# Questions at the Interface: An Antibody Fv on a LytTR-Type Domain

The surface in question is a broad face of a small protein, the HTH LytTR-type domain-containing protein from Coriobacteriales. Strands form most of it and loops fill in the edges. It mixes charged side chains, aromatic rings and stretches of open backbone, so a binder has to satisfy polar groups as well as cover greasy ones. The binder here is an antibody Fv, a heavy-chain and a light-chain variable domain. Every structure and every binding outcome below comes from a computer model, and none has been measured.

Target sequence: MMMSTSHLTVQRGSALVRLPLASIIYLESQHHYLVIHTPSGAFRLREKISAYAARLAGEGFTRIHRYYVVNDAWVSRRSAAAVELTTGDQLPVGRRYRL

Starting binder: VH: QVQLVQSGAEVKKPGSSVKVSCKASGGTLFDDRISWVRQAPGQGLEWMGWISPFTGATNYAQKFQGRVIITADESSNTAYMELNSLKSEDTAVYYCAKAPDEYEEENFFDENQGFAIWGQGTMVTVSS VL: DIVLTQTPLSLPVSLGDQASISCRSSQSLLDSYGNTYLHWYLQKPGQSPKLLIYKASNRESGVPDRFSGSGSGTDFTLKISRVEAEDLGVYFCSQSSPYRRATFGAGTKLELK

The two are predicted to dock like this:
């Protein structure tokens, strides 16, 4: 059984912020940026979502779309075409990511 | 600064559907969420939902869940709100609205901004 | 759902008066950074709403300094230090958070006596 990490480290201005994995709602790919959504705001990184999907594999995060990785702890409902988050957000499921 | 221009007024029969457009000019619609808000005559403002246009994520108000569909088209820089199964109570002015485009910090942005940019509104009348 | 309760619903004034409008939230609107998700709008007849104050106390660009917002948590106030004719209309408080569904207060009509 793989032990989960508890944090991601991201930069906010000049400071480093340790984000608890539980506080991450979902990751979103926007053009040239990876956006990490949390209840207190979003972090925009010059990173690829595929790299973060790989890092978070086995940590309760699921790649559902070329644009989305969701934290399973924030999912209230999943269908073939969409994921609904406890926030009420509805994220599309990509055709290649259906289970 | 981005300006939002909406489609013209519509008169609809109960049970039909309406689709209102919201076209952005002076910038891209697709860097941030766009919301739809309505106002019945003499009444207050009522948020209907948002879309993240580039990625397709949505969030709908519970009252409209199952009746509202919000979409966007990148090539035309336009968002759409479709409301199905219209009733006389759906007679209202429908607005598209968004937060400003600017971020507070290079690597972080506060998504808790008010709606600074509004379309001119679209009157939809549902006559029985 | 977060309920926003505005008082009063109608506020008659004379030009030059100070005006004060209250908004109470059913839940705290404070985020983990100390920011508050509460905004104020003015709507004049036949016009779209106009953002006046965002995050409880910040004036939007172009808004005169006679407008000020205050409050925290659940209790918020919009003040107009000297009412001018252009200030007449309906004022709405609102919360809009990317992680909550947005809501609006019922409105306060600022009108001449």
């Amino acid at each position: 059984m793989m032990m989960s990490t508890s944090h991601l480290t991201v930069q906010r201005g000049s400071a480093l912020v340790r984000l608890p994995l539980a506080s991450i709602i979902y990751l979103e790919s926007q053009h040239h940026y990876l956006v990490i959504h949390t209840p207190s705001g979003a972090f925009r990184l010059r990173e690829k979502i595929s790299a973060y999907a790989a890092r978070l594999a086995g940590e309760g995060f699921t790649r559902i779309h070329r644009y989305y990785v969701v934290n399973d702890a924030w999912v209230s409902r999943r269908s073939a075409a969409a994921v609904e988050l406890t926030t009420g957000d509805q994220l599309p499921v990509g055709r290649r990511y259906r289970l | 600064q981005v300006q939002l221009v909406q489609s013209g007024a519509e008169v609809k029969k109960p049970g039909s559907s309406v689709k209102v457009s919201c076209k952005a000019s002076g910038g891209t619609l697709f860097d941030d969420r766009i919301s739809w808000v309505r106002q019945a005559p003499g009444q207050g403002l009522e948020w209907m939902g948002w879309i993240s246009p580039f990625t397709g994520a949505t969030n709908y108000a519970q009252k409209f869940q199952g009746r509202v569909i919000i979409t966007a088209d990148e090539s035309s820089n336009t968002a759409y709100m479709e409301l199905n199964s219209l009733k006389s109570e759906d007679t209202a002015v429908y607005y598209c609205a968004k937060a400003p485009d600017e971020y507070e910090e290079e690597n972080f942005f506060d998504e808790n901004q008010g709606f600074a940019i509004w379309g001119q509104g679209t009157m939809v009348t549902v006559s029985s | 759902d977060i309920v926003l309760t505005q008082t009063p619903l109608s506020l008659p004034v004379s030009l030059g008066d100070q005006a004060s409008i209250s908004c109470r939230s059913s839940q705290s609107l404070l985020d983990s950074y100390g920011n508050t998700y509460l905004h104020w709008y003015l709507q004049k007849p036949g016009q779209s709403p106009k953002l006046l104050i965002y995050k409880a106390s910040n004036r939007e660009s172009g808004v005169p300094d006679r407008f000020s917002g205050s409050g925290s948590g659940t209790d918020f106030t919009l003040k107009i230090s000297r009412v001018e004719a252009e200030d007449l209309g309906v004022y709405f408080c609102s919360q809009s958070s990317p992680y909550r569904r947005a809501t609006f207060g019922a409105g306060t009509k600022l009108e001449l006596k």

Residues are numbered sequentially along each chain as shown.

In the starting model, the heavy chain does most of the work. In CDR-H1, Arg33 hydrogen-bonds to target Tyr26. In CDR-H2, Thr55 contacts target Glu28, Tyr67 and Tyr68, while Asn59 holds Thr87 and Asp89. In CDR-H3, Phe108 and Phe109 cover the target around Ala42. The light chain adds Tyr33 against target Ser40 and Tyr99 against target Pro39. Each round below changes the running best, and a change is kept only if the new design is predicted to rank higher.

## Round 1: heavy-chain Tyr103Asp

Q: Would heavy-chain Tyr103Asp disrupt binding to the target?

A: Yes, the model predicts severe disruption, and the starting design remains the running best. Tyr103 sits in CDR-H3 but makes no steady contact with the target. With Asp103, the model no longer finds a placement it trusts, so there are no new contacts to read. The mutation trades a large aromatic ring for a small negative charge, but the contacts do not show why that costs so much.

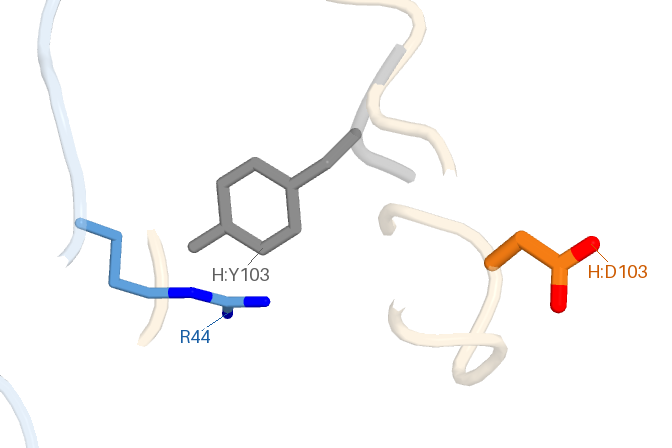
Heavy-chain Tyr103Asp near target Arg44, with the variant laid onto the earlier design's pose; the old side chain is gray, the new one orange and the target's residues blue. Throughout, dashed lines are the polar contacts of just the one model drawn; the discussion ignores those that don't recur across predictions.

## Round 2: light-chain Asp31Asn and Tyr33Trp

Q: How should the light-chain double mutant Asp31Asn and Tyr33Trp be ranked against the running best?

A: Above it, by prediction, and both mutations are carried forward. Both residues lie in CDR-L1. Asp31 only grazes target Ser40, whereas Asn31 rests firmly against it. Tyr33 packs on Ser40 alone, whereas Trp33 also reaches target Val17 and Phe43. The larger ring's added nonpolar contact may help, but the two mutations arrive together and neither can claim the gain.

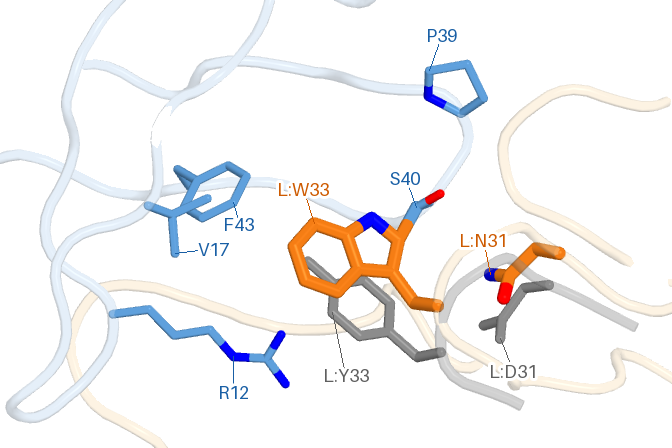
Light-chain Tyr33Trp and Asp31Asn beside target Arg12, Val17, Pro39, Ser40 and Phe43.

## Round 3: heavy-chain Ser52Ala and Glu111Thr

Q: What happens to binding when the heavy chain carries Ser52Ala and Glu111Thr?

A: Binding is predicted to improve, and the pair joins the running best. That is surprising on a simple count of bonds. Ser52, in CDR-H2, gives up its hydrogen bond to target Glu28, and Ala52 makes no steady contact. Glu111, in CDR-H3, gives up a hydrogen bond to target His37 and its packing on Ala42, and Thr111 makes only slight contact with Gly41 and Ala42. Elsewhere, heavy-chain Asp31 gains a hydrogen bond to target His31, while Thr55 and Ala57 each lose a backbone hydrogen bond to Tyr68. These contacts do not explain the gain, and the two mutations are not separated.

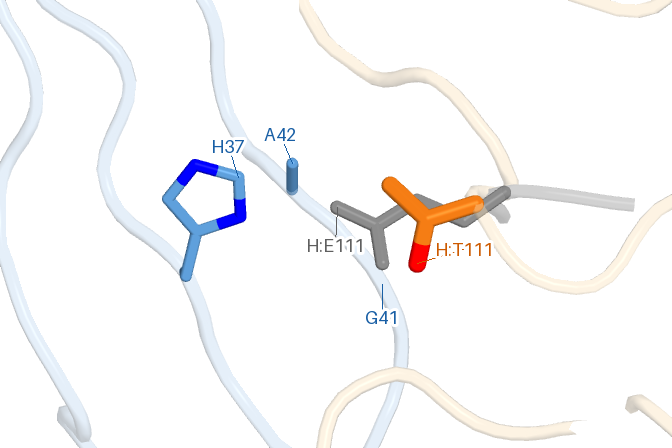
Heavy-chain Glu111Thr beside target His37, Gly41 and Ala42.

## Round 4: heavy-chain Asn59Arg and Phe109Tyr

Q: What outcome should we expect from heavy-chain Asn59Arg with Phe109Tyr, relative to the running best?

A: A large predicted loss, so neither mutation is kept. In CDR-H2, Asn59 hydrogen-bonds to target Asp89 and to the backbone of Thr87. Arg59 forms a salt bridge with Asp89 and still packs on Gly88 and Asp89, but the Thr87 bond is gone. In CDR-H3, Tyr109 repeats all of Phe109's contacts: packing on Val35, Ala42 and Arg44, and a backbone-to-backbone bond with Ala42. The lost Thr87 bond may matter, but so may the polar hydroxyl that tyrosine adds, and this pair cannot tell us which.

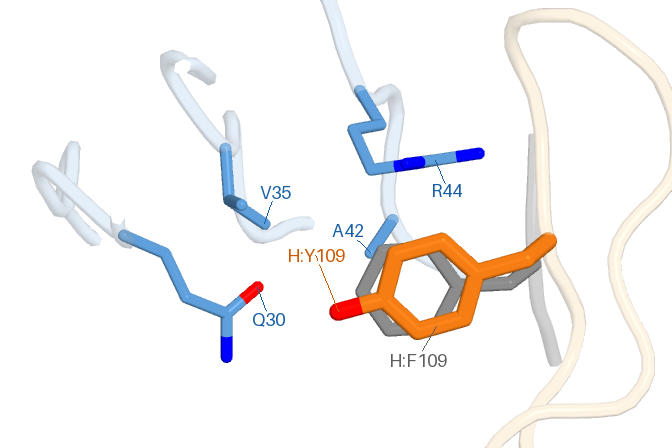
Heavy-chain Phe109Tyr beside target Gln30, Val35, Ala42 and Arg44.

## Round 5: heavy-chain Glu104Pro

Q: Would heavy-chain Glu104Pro disrupt binding?

A: No, the model predicts that it enhances binding, and Pro104 is carried forward. This is a single mutation in CDR-H3, so the predicted gain belongs to it. Yet Glu104 makes only glancing contact with target Arg44, and so does Pro104. The contacts give no reason for the improvement.

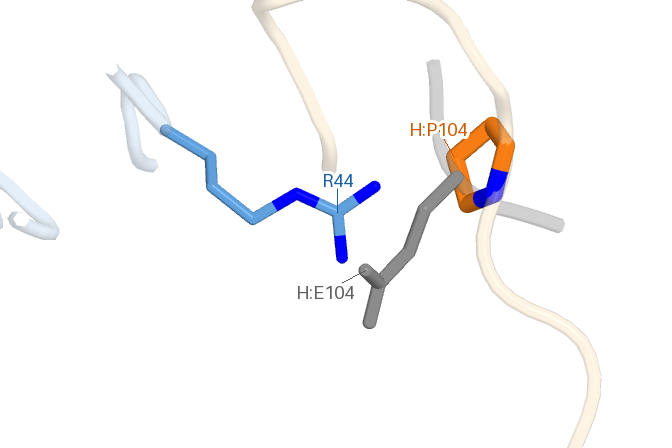
Heavy-chain Glu104Pro near target Arg44, with the old binder laid onto the new pose.

## Round 6: heavy-chain Arg33Trp

Q: How should heavy-chain Arg33Trp be ranked against the running best?

A: Far below it, according to the model, so Arg33 stays. This CDR-H1 arginine hydrogen-bonds to target Tyr26. With Trp33 the model cannot settle on a reliable pose. A bulky, uncharged ring is probably a poor substitute for arginine's polar contact.

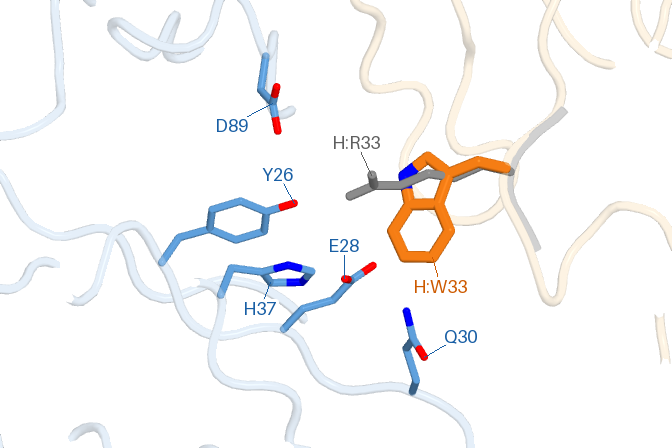
Heavy-chain Arg33Trp near target Tyr26, Glu28, Gln30, His37 and Asp89, with the variant laid onto the earlier design's pose.

## Round 7: heavy-chain Tyr103Asp and light-chain Trp33Asn

Q: What happens to binding when heavy-chain Tyr103Asp returns, now with light-chain Trp33Asn?

A: Binding is predicted to improve, and both mutations are kept. In the running best, Tyr103 packs on target Arg44, while Asp103 scarcely meets it. Trp33 covers target Arg12, Val17, Leu19, Ser40 and Phe43. Asn33 keeps only Ser40, but adds a hydrogen bond to its backbone. In CDR-H2, Phe54 now packs on target Gln30, and Thr55 regains its contacts with Glu28. A small polar side chain plausibly suits the exposed Ser40 backbone. Asp103 did badly alone in round 1, but the background has changed since then, and the pair does not show what either mutation contributes.

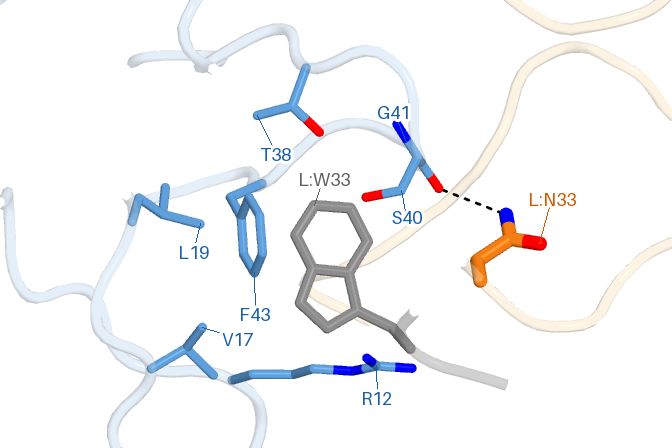
Light-chain Trp33Asn beside target Arg12, Val17, Leu19, Thr38, Ser40, Gly41 and Phe43.

## Round 8: heavy-chain Glu106Val

Q: What is the expected outcome of heavy-chain Glu106Val relative to the running best?

A: A predicted improvement, and Val106 is carried forward. Position 106 in CDR-H3 hydrogen-bonds to target Arg44 through its own backbone, and that bond survives the change of side chain. Asp31 again bonds to target His31, while Phe108 loses its packing on Ser40. The mutation removes a negative charge, but the contacts do not show why that should help.

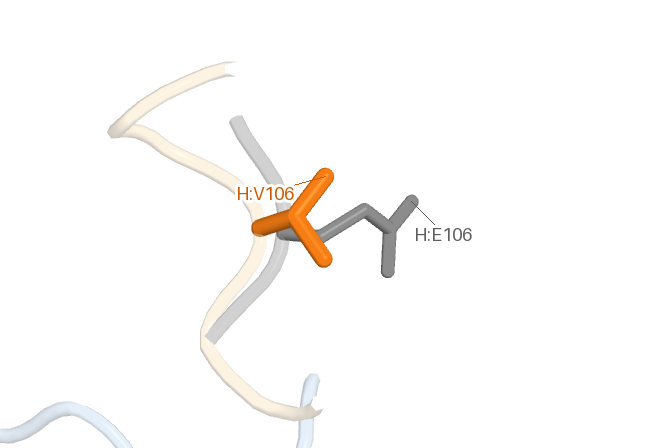
Heavy-chain Glu106Val, with no target residue close enough to be drawn.

## Round 9: heavy-chain Asp31Thr

Q: Would heavy-chain Asp31Thr disrupt binding?

A: No, predicted binding looks undisturbed. The variant ranks about level, so Asp31 stays. In CDR-H1, Asp31 hydrogen-bonds to target His31, while Thr31 merely brushes Gln30. The His31 bond therefore seems to add little in this model.

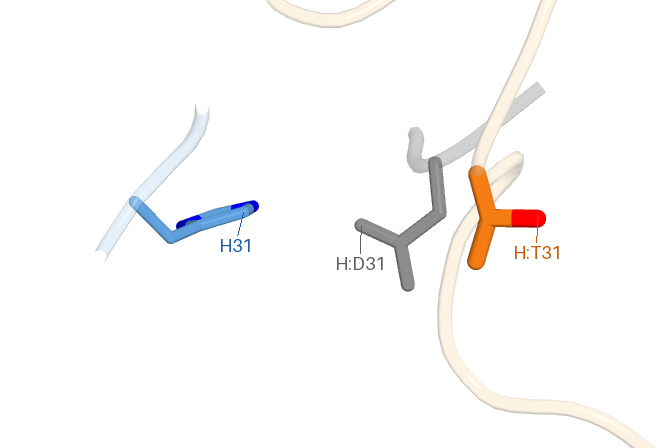
Heavy-chain Asp31Thr beside target His31.

## Round 10: heavy-chain Thr58Gln and Pro104Ile

Q: How should heavy-chain Thr58Gln with Pro104Ile be ranked against the running best?

A: Below it, by prediction, and neither mutation is kept. Position 58 in CDR-H2 pairs backbone to backbone with target Gln90, and Gln58 preserves that bond. Pro104 lightly touches target Tyr33 and Arg44, while Ile104 packs on Tyr33. More contact here does not bring a better ranking, and the pair leaves the cause open.

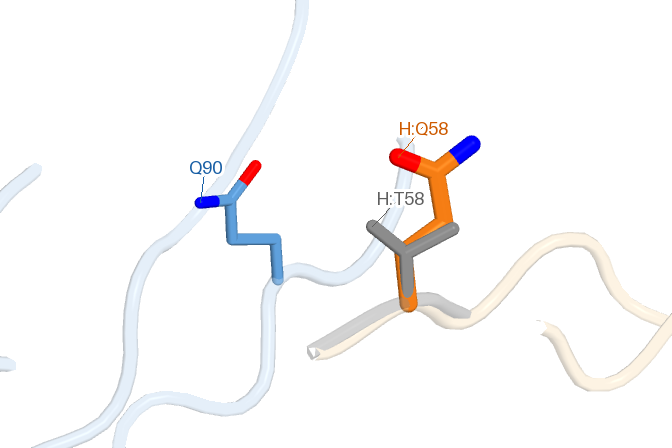
Heavy-chain Thr58Gln beside target Gln90.

## Round 11: light-chain Ala102Pro

Q: What happens to binding when the light chain carries Ala102Pro?

A: Binding is predicted to deteriorate, so Ala102 stays. Neither residue makes steady contact with the target from this CDR-L3 position. The one listed loss is on the other chain, where heavy-chain Thr55 drops its backbone hydrogen bond to target Tyr68. How the mutation would cause that is not clear.

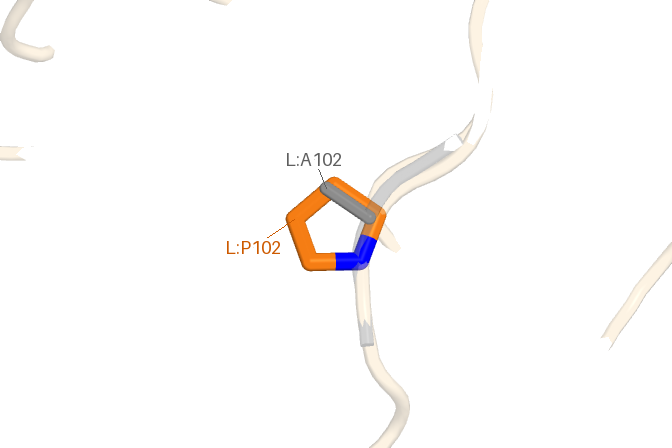
Light-chain Ala102Pro, with no target residue close enough to be drawn.

## Round 12: heavy-chain Gly56Ser

Q: What outcome should we expect from heavy-chain Gly56Ser?

A: A predicted loss, so Gly56 stays. In CDR-H2, Gly56 lightly touches target Tyr68, Gln90 and Pro92, and Ser56 holds none of them steadily. Its neighbor Thr55 loses its contacts with Glu28 and its backbone bond to Tyr68, while Phe108 regains packing on Ser40. Even a small added side chain may disturb this tight stretch.

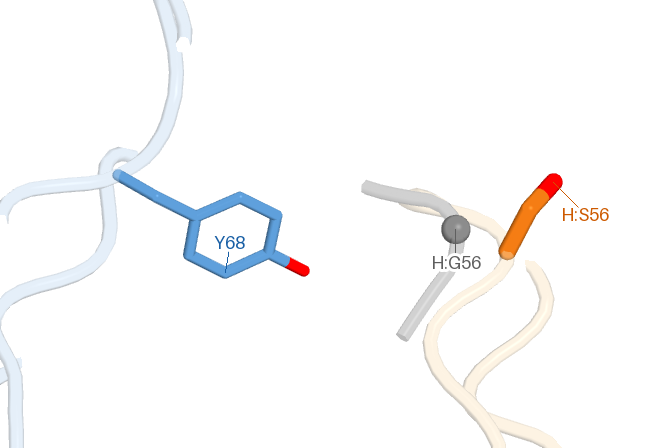
Heavy-chain Gly56Ser beside target Tyr68.

## Round 13: heavy-chain Asp31Asn and Thr55Leu

Q: Would heavy-chain Asp31Asn with Thr55Leu disrupt binding?

A: Yes, severely, by prediction, and both mutations are dropped. The model finds no dependable pose for the variant. In the running best, Asp31 bonds to target His31, and Thr55 hydrogen-bonds to Glu28 and Tyr68 while packing on Glu28, Tyr67 and Tyr68. Leucine's side chain cannot form hydrogen bonds, which may be the problem, though Asn31 is not tested separately.

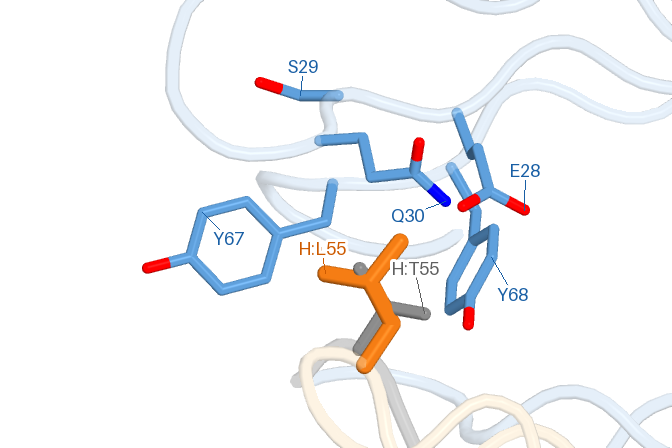
Heavy-chain Thr55Leu beside target Glu28, Ser29, Gln30, Tyr67 and Tyr68.

## Round 14: heavy-chain Asp31Asn and Ala57Gly

Q: How should heavy-chain Asp31Asn, now with Ala57Gly, be ranked against the running best?

A: Above it, by prediction, and both mutations are carried forward. Asn31 lightly touches target Gln30 and His31 in place of Asp31's hydrogen bond. Gly57 keeps the backbone bond to target Tyr68, which needs no side chain. Phe30 gains a backbone bond to His31 and Phe108 packs on Ser40 again, while Thr55 loses its backbone bond to Tyr68. The credit cannot be divided between the two mutations.

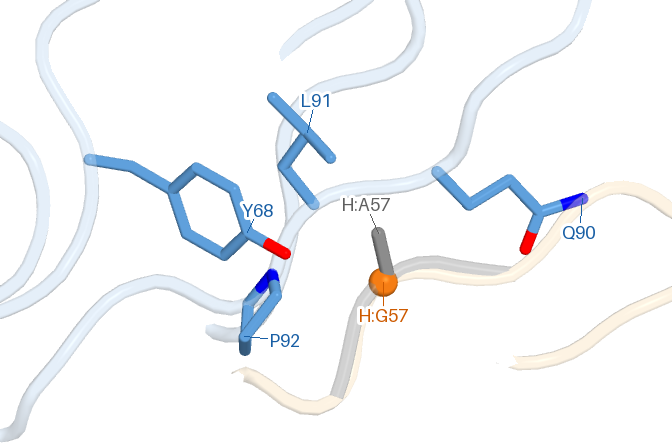
Heavy-chain Ala57Gly beside target Tyr68, Gln90, Leu91 and Pro92.

## Round 15: heavy-chain Thr55Trp

Q: What happens to binding when heavy-chain Thr55 becomes Trp?

A: Binding is predicted to deteriorate badly, so Thr55 stays. Trp55 packs on target Glu28, Ser29, Gln30, Tyr67 and Tyr68, and bonds to the Ser29 backbone. It loses threonine's hydrogen bonds to Glu28 and Tyr68. Nearby, Phe30 loses its backbone bonds to Gln30 and His31, and Phe54 its packing on Gln30. The ring is probably too large for this spot.

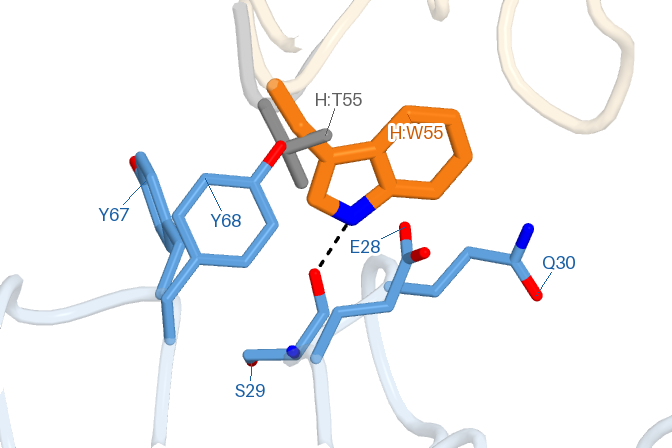
Heavy-chain Thr55Trp beside target Glu28, Ser29, Gln30, Tyr67 and Tyr68.

## The design that stands at the end

The overall best is the design from round 14, predicted to rank far above the start.

Final binder: VH: QVQLVQSGAEVKKPGSSVKVSCKASGGTLFNDRISWVRQAPGQGLEWMGWIAPFTGGTNYAQKFQGRVIITADESSNTAYMELNSLKSEDTAVYYCAKAPDEDPEVNFFDTNQGFAIWGQGTMVTVSS VL: DIVLTQTPLSLPVSLGDQASISCRSSQSLLNSNGNTYLHWYLQKPGQSPKLLIYKASNRESGVPDRFSGSGSGTDFTLKISRVEAEDLGVYFCSQSSPYRRATFGAGTKLELK

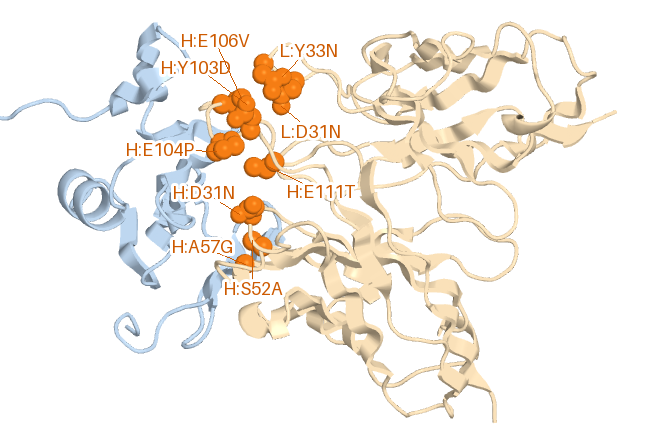
The whole final complex, with the target pale blue, the binder pale orange and the side chains that differ from the start shown as orange spheres.

## What this target wants from a binder

The predictions favor a heavy chain that meets the target's polar groups with well-sized polar side chains. At position 55, a small hydroxyl-bearing threonine serves Glu28 and Tyr68. Trp fares far worse there, and so does Leu, although Leu is tested only alongside another mutation. Arg33 is worth keeping for Tyr26, and Gly56 for its small size. Asn59 suits Thr87 and Asp89, and Phe109 suits the patch around Ala42, but the evidence for those two comes from a single combined change.

Backbone contacts matter too. Positions 57, 58 and 106 keep theirs when the side chain changes, so those side chains can vary, though not always without cost. Near Arg44, the model prefers Pro104 to Glu and Val106 to Glu. Asp103 is acceptable only in the later background.

On the light chain, Asn31 and Asn33 reach the backbone of Pro39 and Ser40, and Tyr99 covers Pro39 and bonds to His37. The general caution is against judging a mutation by how much it touches: in these predictions, added bulk or an extra contact often fails to help, and some gains have no visible cause at the interface.